User: The target is PaiA from Lactobacillaceae: MKNTTITPVTPANLELLRNVSVETFTATFGAVNTPENLKTYLEHDLSREQLGQELVDPTATFYFLQVDGQLAGYGKLLRHAADIEIQRVYVREGFQHHGLGRQFLEFTEQVAREAGLPKVILGVWEHNDNALAFYKFMGYHRYGAHTFKLGDDPQTDYLMEKDL
The starting design is a 92-residue minibinder: QGVIFFNSFEEFREILEPLGRFLAERFAERGLEIDAESIARLLLAAYKARDDPERVREILSRAFERYGGSEEAEEAIRKIESAVKALSQQDY

Predicted starting complex, target first:
């Protein structure tokens, strides 16, 4: 039986967090170019200063996910006055199909309950049908929308929430 | 293979932007002048059309049309197609 543990990332773990991000990106897109070229580029592109700023931001908390003591990935939560928002989940090579996305969502709901916060929220892209179906199954419903752009291309995120 | 989960477009954009910058440099080494934002927008358009491979190919071929179907342009198209496939491997 495999056990997942979820623990906060501290500023002392900045390099580990950065290395997991680079490794996961490289493993995901290795077929696009040689893994060495992509890895080298990302090591220069991902800023220690930016990640360091995120790690000390009082509204943001990163968490390592471990499966049987092995580092399997990480997630990011953003705490607001009345809710917690899920912003990021990365899963390392070898740990897909462990249900880590669902487990992090359930952990987030527990964090919100323990903090006395009434809801969990997230944005789900209008074209992310699998995520929309998953969060609806997990008891989330749409309450709004936000528009974001890539260049002049407007894209809609549905705002999803679950009352605890 | 690793998996980068994304829920929102904002998260998806965080994946597309560094990938676009990387590809822009690689394509420039092959004589293809297309900026990082344009590549990120191509990735987005191709991803949205991902269930129709002929449409994906049409989108990408149009973007590289000025290179006349050169070997470099065809290689670039295949790299973008591979990136779209990788983005499509998300598992919940």
């Amino acid at each position: 039986m495999k056990n997942t543990t979820i623990t906060p990332v501290t500023p002392a773990n900045l390099e580990l967090l950065r290395n997991v991000s680079v490794e996961t990106f490289t493993a995901t897109f290795g077929a696009v170019n040689t893994p060495e070229n992509l890895k080298t580029y990302l090591e220069h592109d991902l800023s220690r200063e930016q990640l360091g700023q995120e790690l000390v931001d009082p509204t943001a908390t990163f968490y390592f996910l471990q499966v049987d003591g092995q580092l399997a990935g990480y997630g990011k939560l953003l705490r607001h006055a009345a809710d917690i928002e899920i912003q990021r989940v990365y899963v390392r090579e070898g740990f897909q199909h462990h249900g880590l996305g669902r487990q992090f969502l359930e952990f987030t709901e527990q964090v919100a309950r323990e903090a006395g916060l009434p809801k969990v929220i997230l944005g789900v892209w209008e074209h992310n049908d699998n995520a929309l179906a998953f969060y609806k199954f997990m008891g989330y419903h749409r309450y709004g929308a936000h528009t974001f752009k890539l260049g002049d291309d407007p894209q809609t995120d549905y705002l999803m929430e679950k009352d605890l | 293979q690793g998996v980068i989960f994304f829920n929102s477009f904002e998260e998806f954009r965080e994946i597309l932007e560094p990938l676009g910058r990387f590809l822009a440099e690689r394509f420039a080494e092959r004589g293809l002048e297309i900026d990082a934002e344009s590549i990120a927008r191509l990735l987005l358009a191709a991803y949205k059309a991902r269930d129709d491979p002929e449409r994906v190919r049409e989108i990408l071929s149009r973007a590289f049309e000025r290179y006349g179907g050169s070997e470099e342009a065809e290689e670039a198209i295949r790299k973008i197609e591979s990136a779209v496939k990788a983005l499509s491997q998300q598992d919940y």
How does it sit?

Reply: All structures and outcomes here are computed from a model's interface score, not measured. The binder's N-terminal loop runs along target V89, V91 and G123 to W125. Its first two helices meet target W125, F148 and L150, while helices 1 and 4 cover target F25, F29 and V32.

User: Starting from that baseline, what does N7->L/F9->D do?

Reply: It is far inferior by the score, with no reliable pose. Loop residue N7 hydrogen-bonds to target Y135, which leucine's side chain cannot do. F9 in helix 1 packs against target W125, F148 and L150, where a charge seems unsuitable. Either mutation could be responsible.

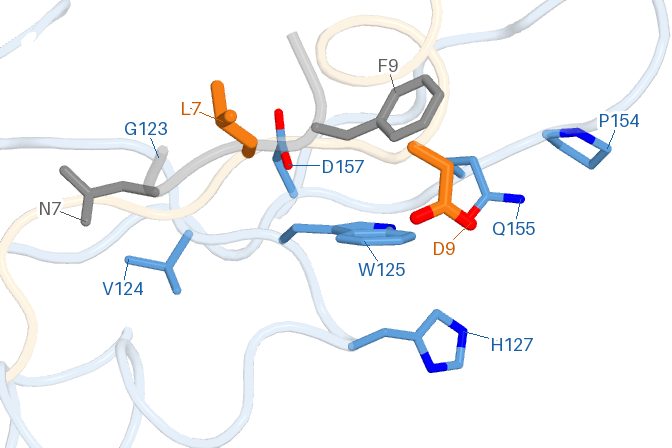
N7->L/F9->D overlaid on the baseline pose near target W125 and D157, with old side chains gray, new ones orange and target residues blue. Throughout, dashed lines are the polar contacts of just the one model drawn; the text goes by what most predictions agree on, which may be fewer bonds.

User: What about I4->V/R13->G/K48->L/K79->E?

Reply: This is expected to hurt badly, and no convincing pose emerges. In the baseline, I4 touches target F25 and Y90, K48 lies on target W125, and R13 and K79 hydrogen-bond to the target backbone. Glycine may also loosen helix 1, but the effects cannot be separated.

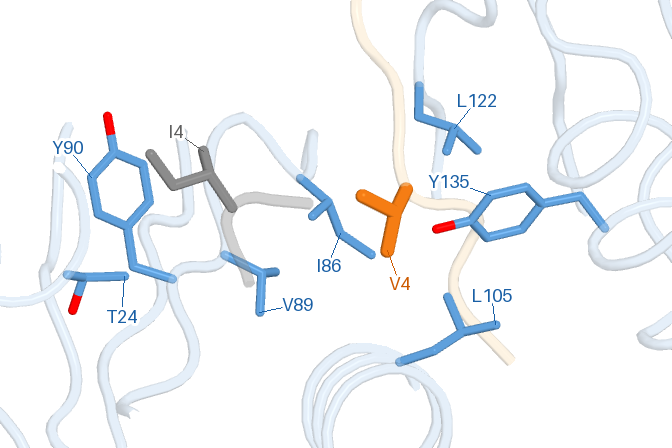
I4->V overlaid on the baseline pose near target V89 and Y90.

User: And K48->W/S82->D?

Reply: By the score it is much inferior, and its placement is uncertain. Tryptophan may crowd target W125 and H127, where helix 2's flexible K48 rests. Aspartate adds charge to helix 4 beside the nonpolar target residues A31 and V32.

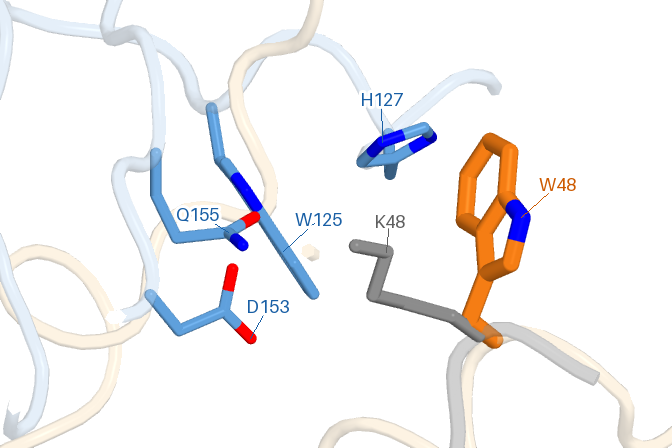
K48->W overlaid on the baseline pose near target W125 and H127.

User: How does R13->D/S82->F fare?

Reply: The pair is expected to hurt greatly, leaving no dependable pose. Aspartate probably cannot copy R13's reach to target L150 and the K149 backbone, and phenylalanine may be too bulky at binder position 82.

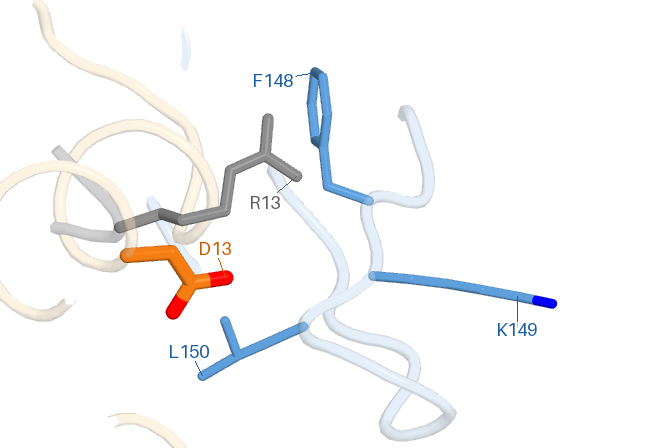
R13->D overlaid on the baseline pose near target K149 and L150.

User: What about S82->A alone?

Reply: It is about level by the score, so the baseline stays. Serine grazes target A31 and V32, while alanine packs on A31. The hydroxyl appears dispensable.

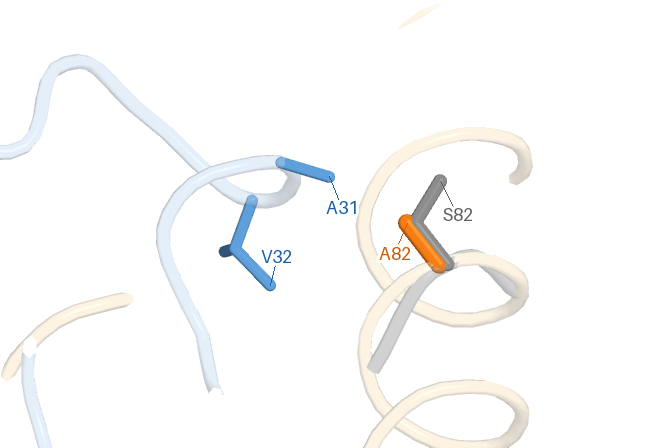
S82->A beside target A31 and V32.

User: What happens with V3->H/I4->Y/R41->E/L44->Q?

Reply: The variant is far inferior by the score and lacks a trustworthy pose. V3 and I4 hold the loop against target Q96 and Y90, while helix 2's R41 and L44 cover target L150. Bulkier loop residues or polar groups on that hydrophobic patch could explain it.

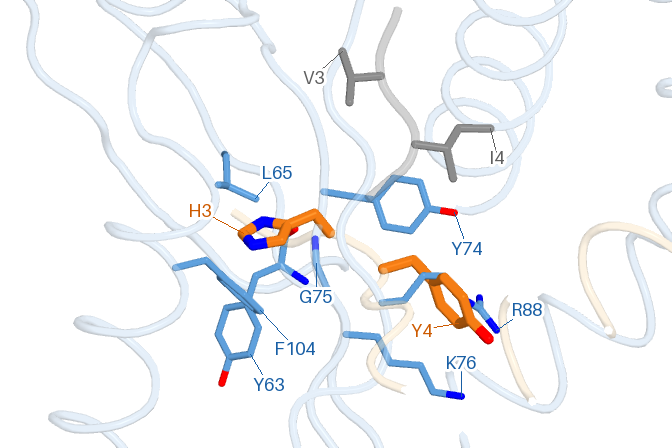
I4->Y/V3->H overlaid on the baseline pose, with target Y74, R88 and F104.

User: And Q1->Y?

Reply: It is expected to help and becomes the baseline. The terminal glutamine makes a backbone hydrogen bond to target Q96. Tyrosine makes one to target E93 instead and packs on Q96, perhaps adding useful contact area.

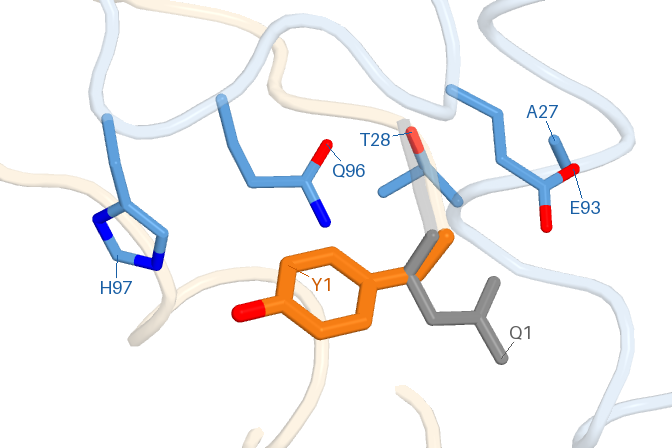
Q1->Y near target E93 and Q96.

User: What does F5->M do?

Reply: This single mutation is expected to hurt severely, and the pose becomes unreliable. Loop residue F5 packs on target V89 and V91 and pairs its backbone with V89. Methionine is also hydrophobic, so the ring's rigid shape probably matters.

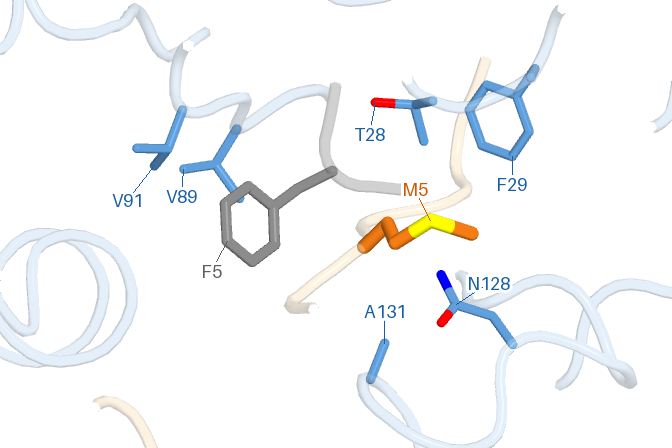
F5->M near target V89 and V91.

User: How about F22->M/K48->M/A83->F/L87->F?

Reply: It comes out far inferior by the score, with no credible pose. It removes F22's ring from target Y41 and K48's charge from beside target W125. The new helix 4 rings may also crowd target F29, but no cause is isolated.

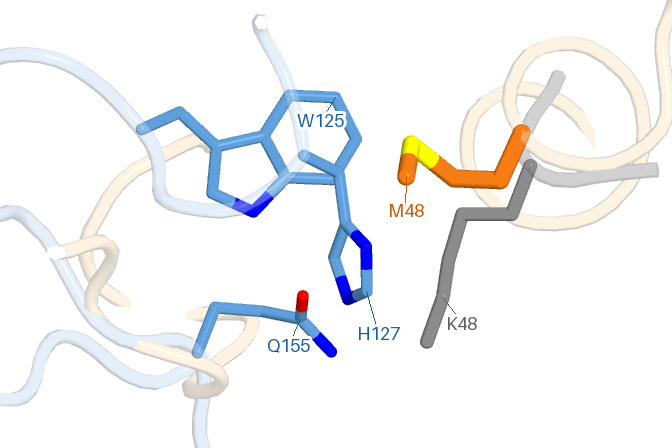
K48->M overlaid on the baseline pose near target W125 and H127.

User: And G2->Y/E10->R/E37->M/Y92->F?

Reply: Superior by the score, this set becomes the baseline. R10 keeps glutamate's contacts and adds a hydrogen bond to the target Q87 backbone. M37 packs on target L150 and G151, plausibly suiting that patch better than glutamate, which only grazes G151. F92 stays on target A131 and F134 and gains N130. Y2 loses glycine's backbone bond to target T28 and finds no steady partner. The pose also shifts, so no single mutation earns the credit.

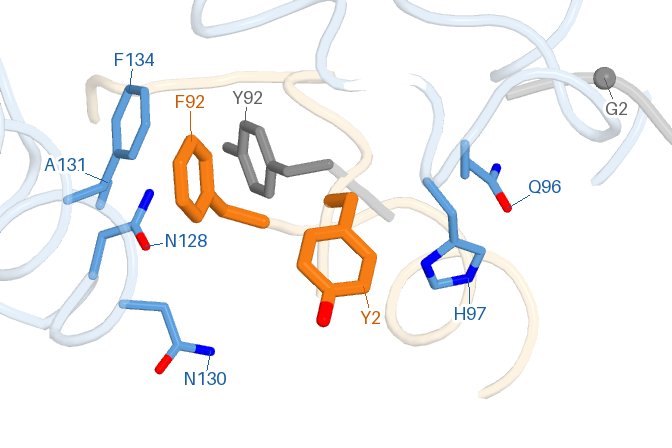
Y92->F/G2->Y near target N130, A131 and F134, with the old binder overlaid on the new pose.

User: What does Y1->D/N7->Q do?

Reply: The pair is expected to help and is carried forward. Y1 now only brushes target Q96, whereas D1 contacts target H97 and G99. Q7 keeps asparagine's hydrogen bonds to target W125, N128 and Y135 and adds one to the G123 backbone. A longer amide may suit this polar site, though either mutation could supply the gain.

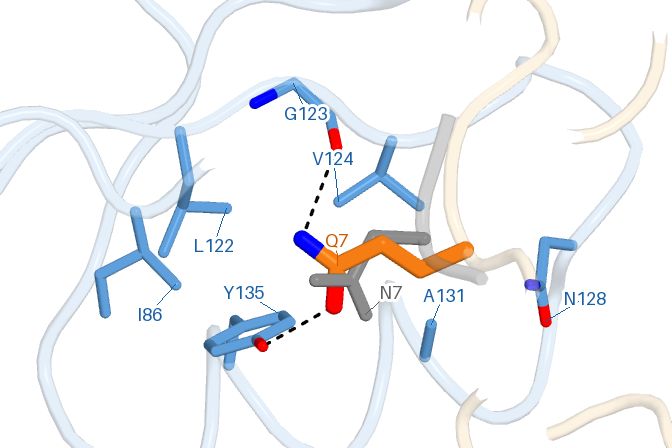
N7->Q near target G123, N128 and Y135.

User: What about P18->A/L23->V?

Reply: That is inferior by the score. Binder position 18 touches the target only lightly either way, but the shorter valine loses L23's packing on target V32. Binder D1 also loses its packing, so the cost may extend beyond helix 1.

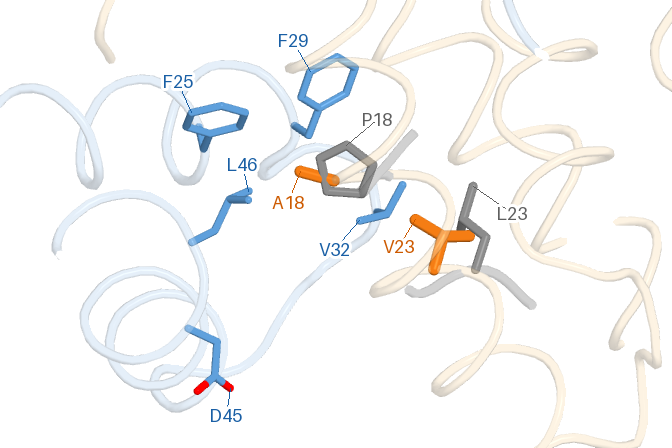
P18->A/L23->V near target F25, F29 and V32.

User: And E17->M?

Reply: It is expected to hurt. Both side chains pack on target L150 from helix 1, so local contacts do not explain this. Farther away, binder D1 and I4 lose packing as the loop's contacts rearrange.

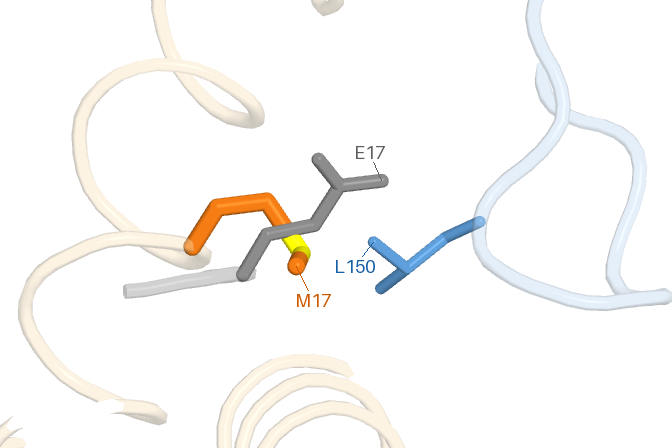
E17->M beside target L150.

User: How does Y2->F/Q90->Y fare?

Reply: Little change is expected, and the baseline stands. F2 loses the contact Y2 now makes with target F134. In helix 4, the new tyrosine keeps target T24 and trades a hydrogen bond to target T28 for packing on the target's own Y90. These changes may offset each other.

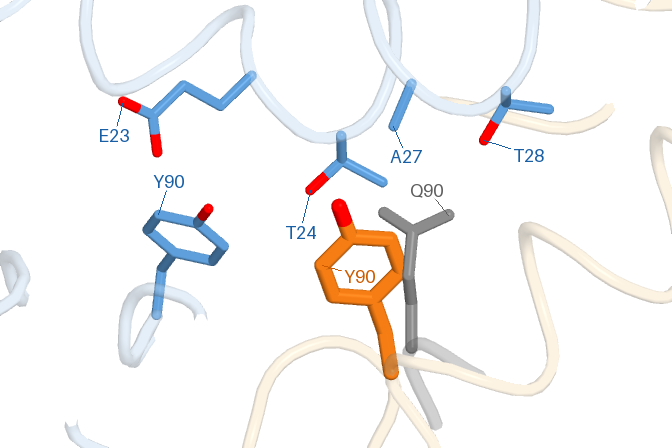
Binder Q90->Y near target T24, T28 and Y90.

User: What about R10->M/E17->P/M37->Q/L44->I?

Reply: The score rates it far inferior. M10 loses the hydrogen bond to the target Q87 backbone. P17, Q37 and I44 all lose target L150, and I44 also leaves target W125. Uncovering that hydrophobic patch is a plausible cause, and proline may distort helix 1.

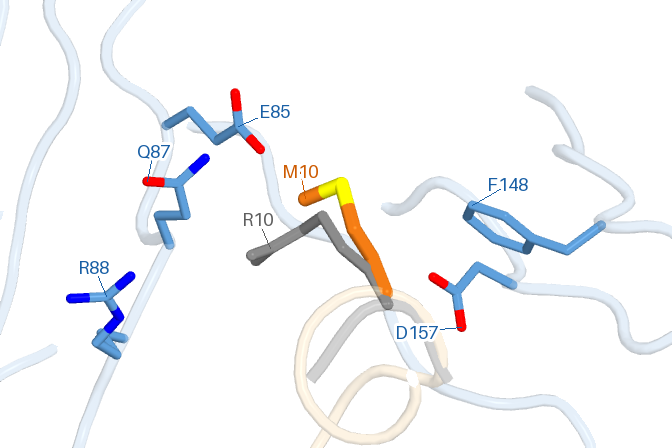
R10->M near target Q87, R88 and F148.

User: And L19->I?

Reply: It is expected to make little difference and is not kept. Isoleucine in helix 1 adds target F25 and T28 to leucine's contact with F29, but binder D1 and R10 lose contacts. Extra local packing need not improve the whole interface.

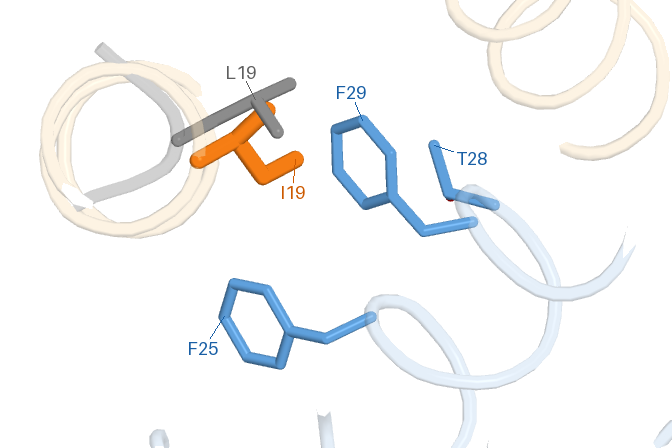
L19->I near target F25, T28 and F29.

User: Which design is best overall?

Reply: The one carrying Q1->D/G2->Y/N7->Q/E10->R/E37->M/Y92->F is far superior to the start by the score, with a confidently predicted interface.

Its sequence is: DYVIFFQSFREFREILEPLGRFLAERFAERGLEIDAMSIARLLLAAYKARDDPERVREILSRAFERYGGSEEAEEAIRKIESAVKALSQQDF

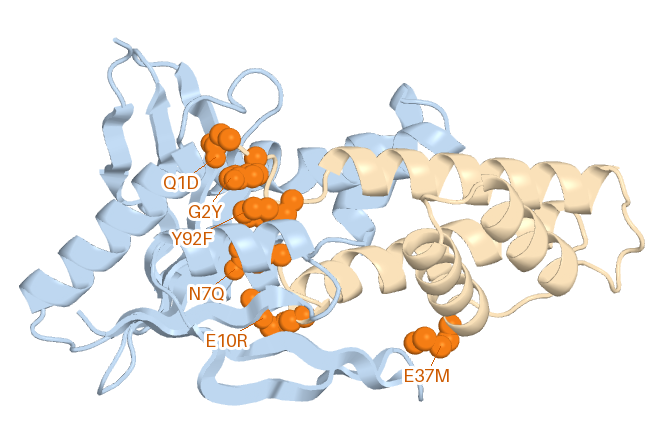
The final complex, with the target pale blue, the binder pale orange and side chains differing from the start as orange spheres.

User: What does this target want from a binder?

Reply: The predictions favor an N-terminal loop with a ring at binder position 5, which ends up on target T24 and F25, and an amide at 7 bonding to target G123 and Y135. They favor hydrophobic cover for target W125, F148 and L150, supplied by binder F9, F12, M37 and L44, with the long R13 and K48 alongside. Binder I15, L19, F22 and L23 provide nonpolar packing across target F25, F29 and V32, and binder F92 meets target F134. Salt bridges join binder E11 and E14 to target R88, and binder R21 to target D45.

Avoid methionine at binder positions 5 and 17. On weaker evidence from combined mutations, avoid uncovering target L150, shortening binder L23, replacing binder R13 or K48, or putting bulk or charge at binder position 82.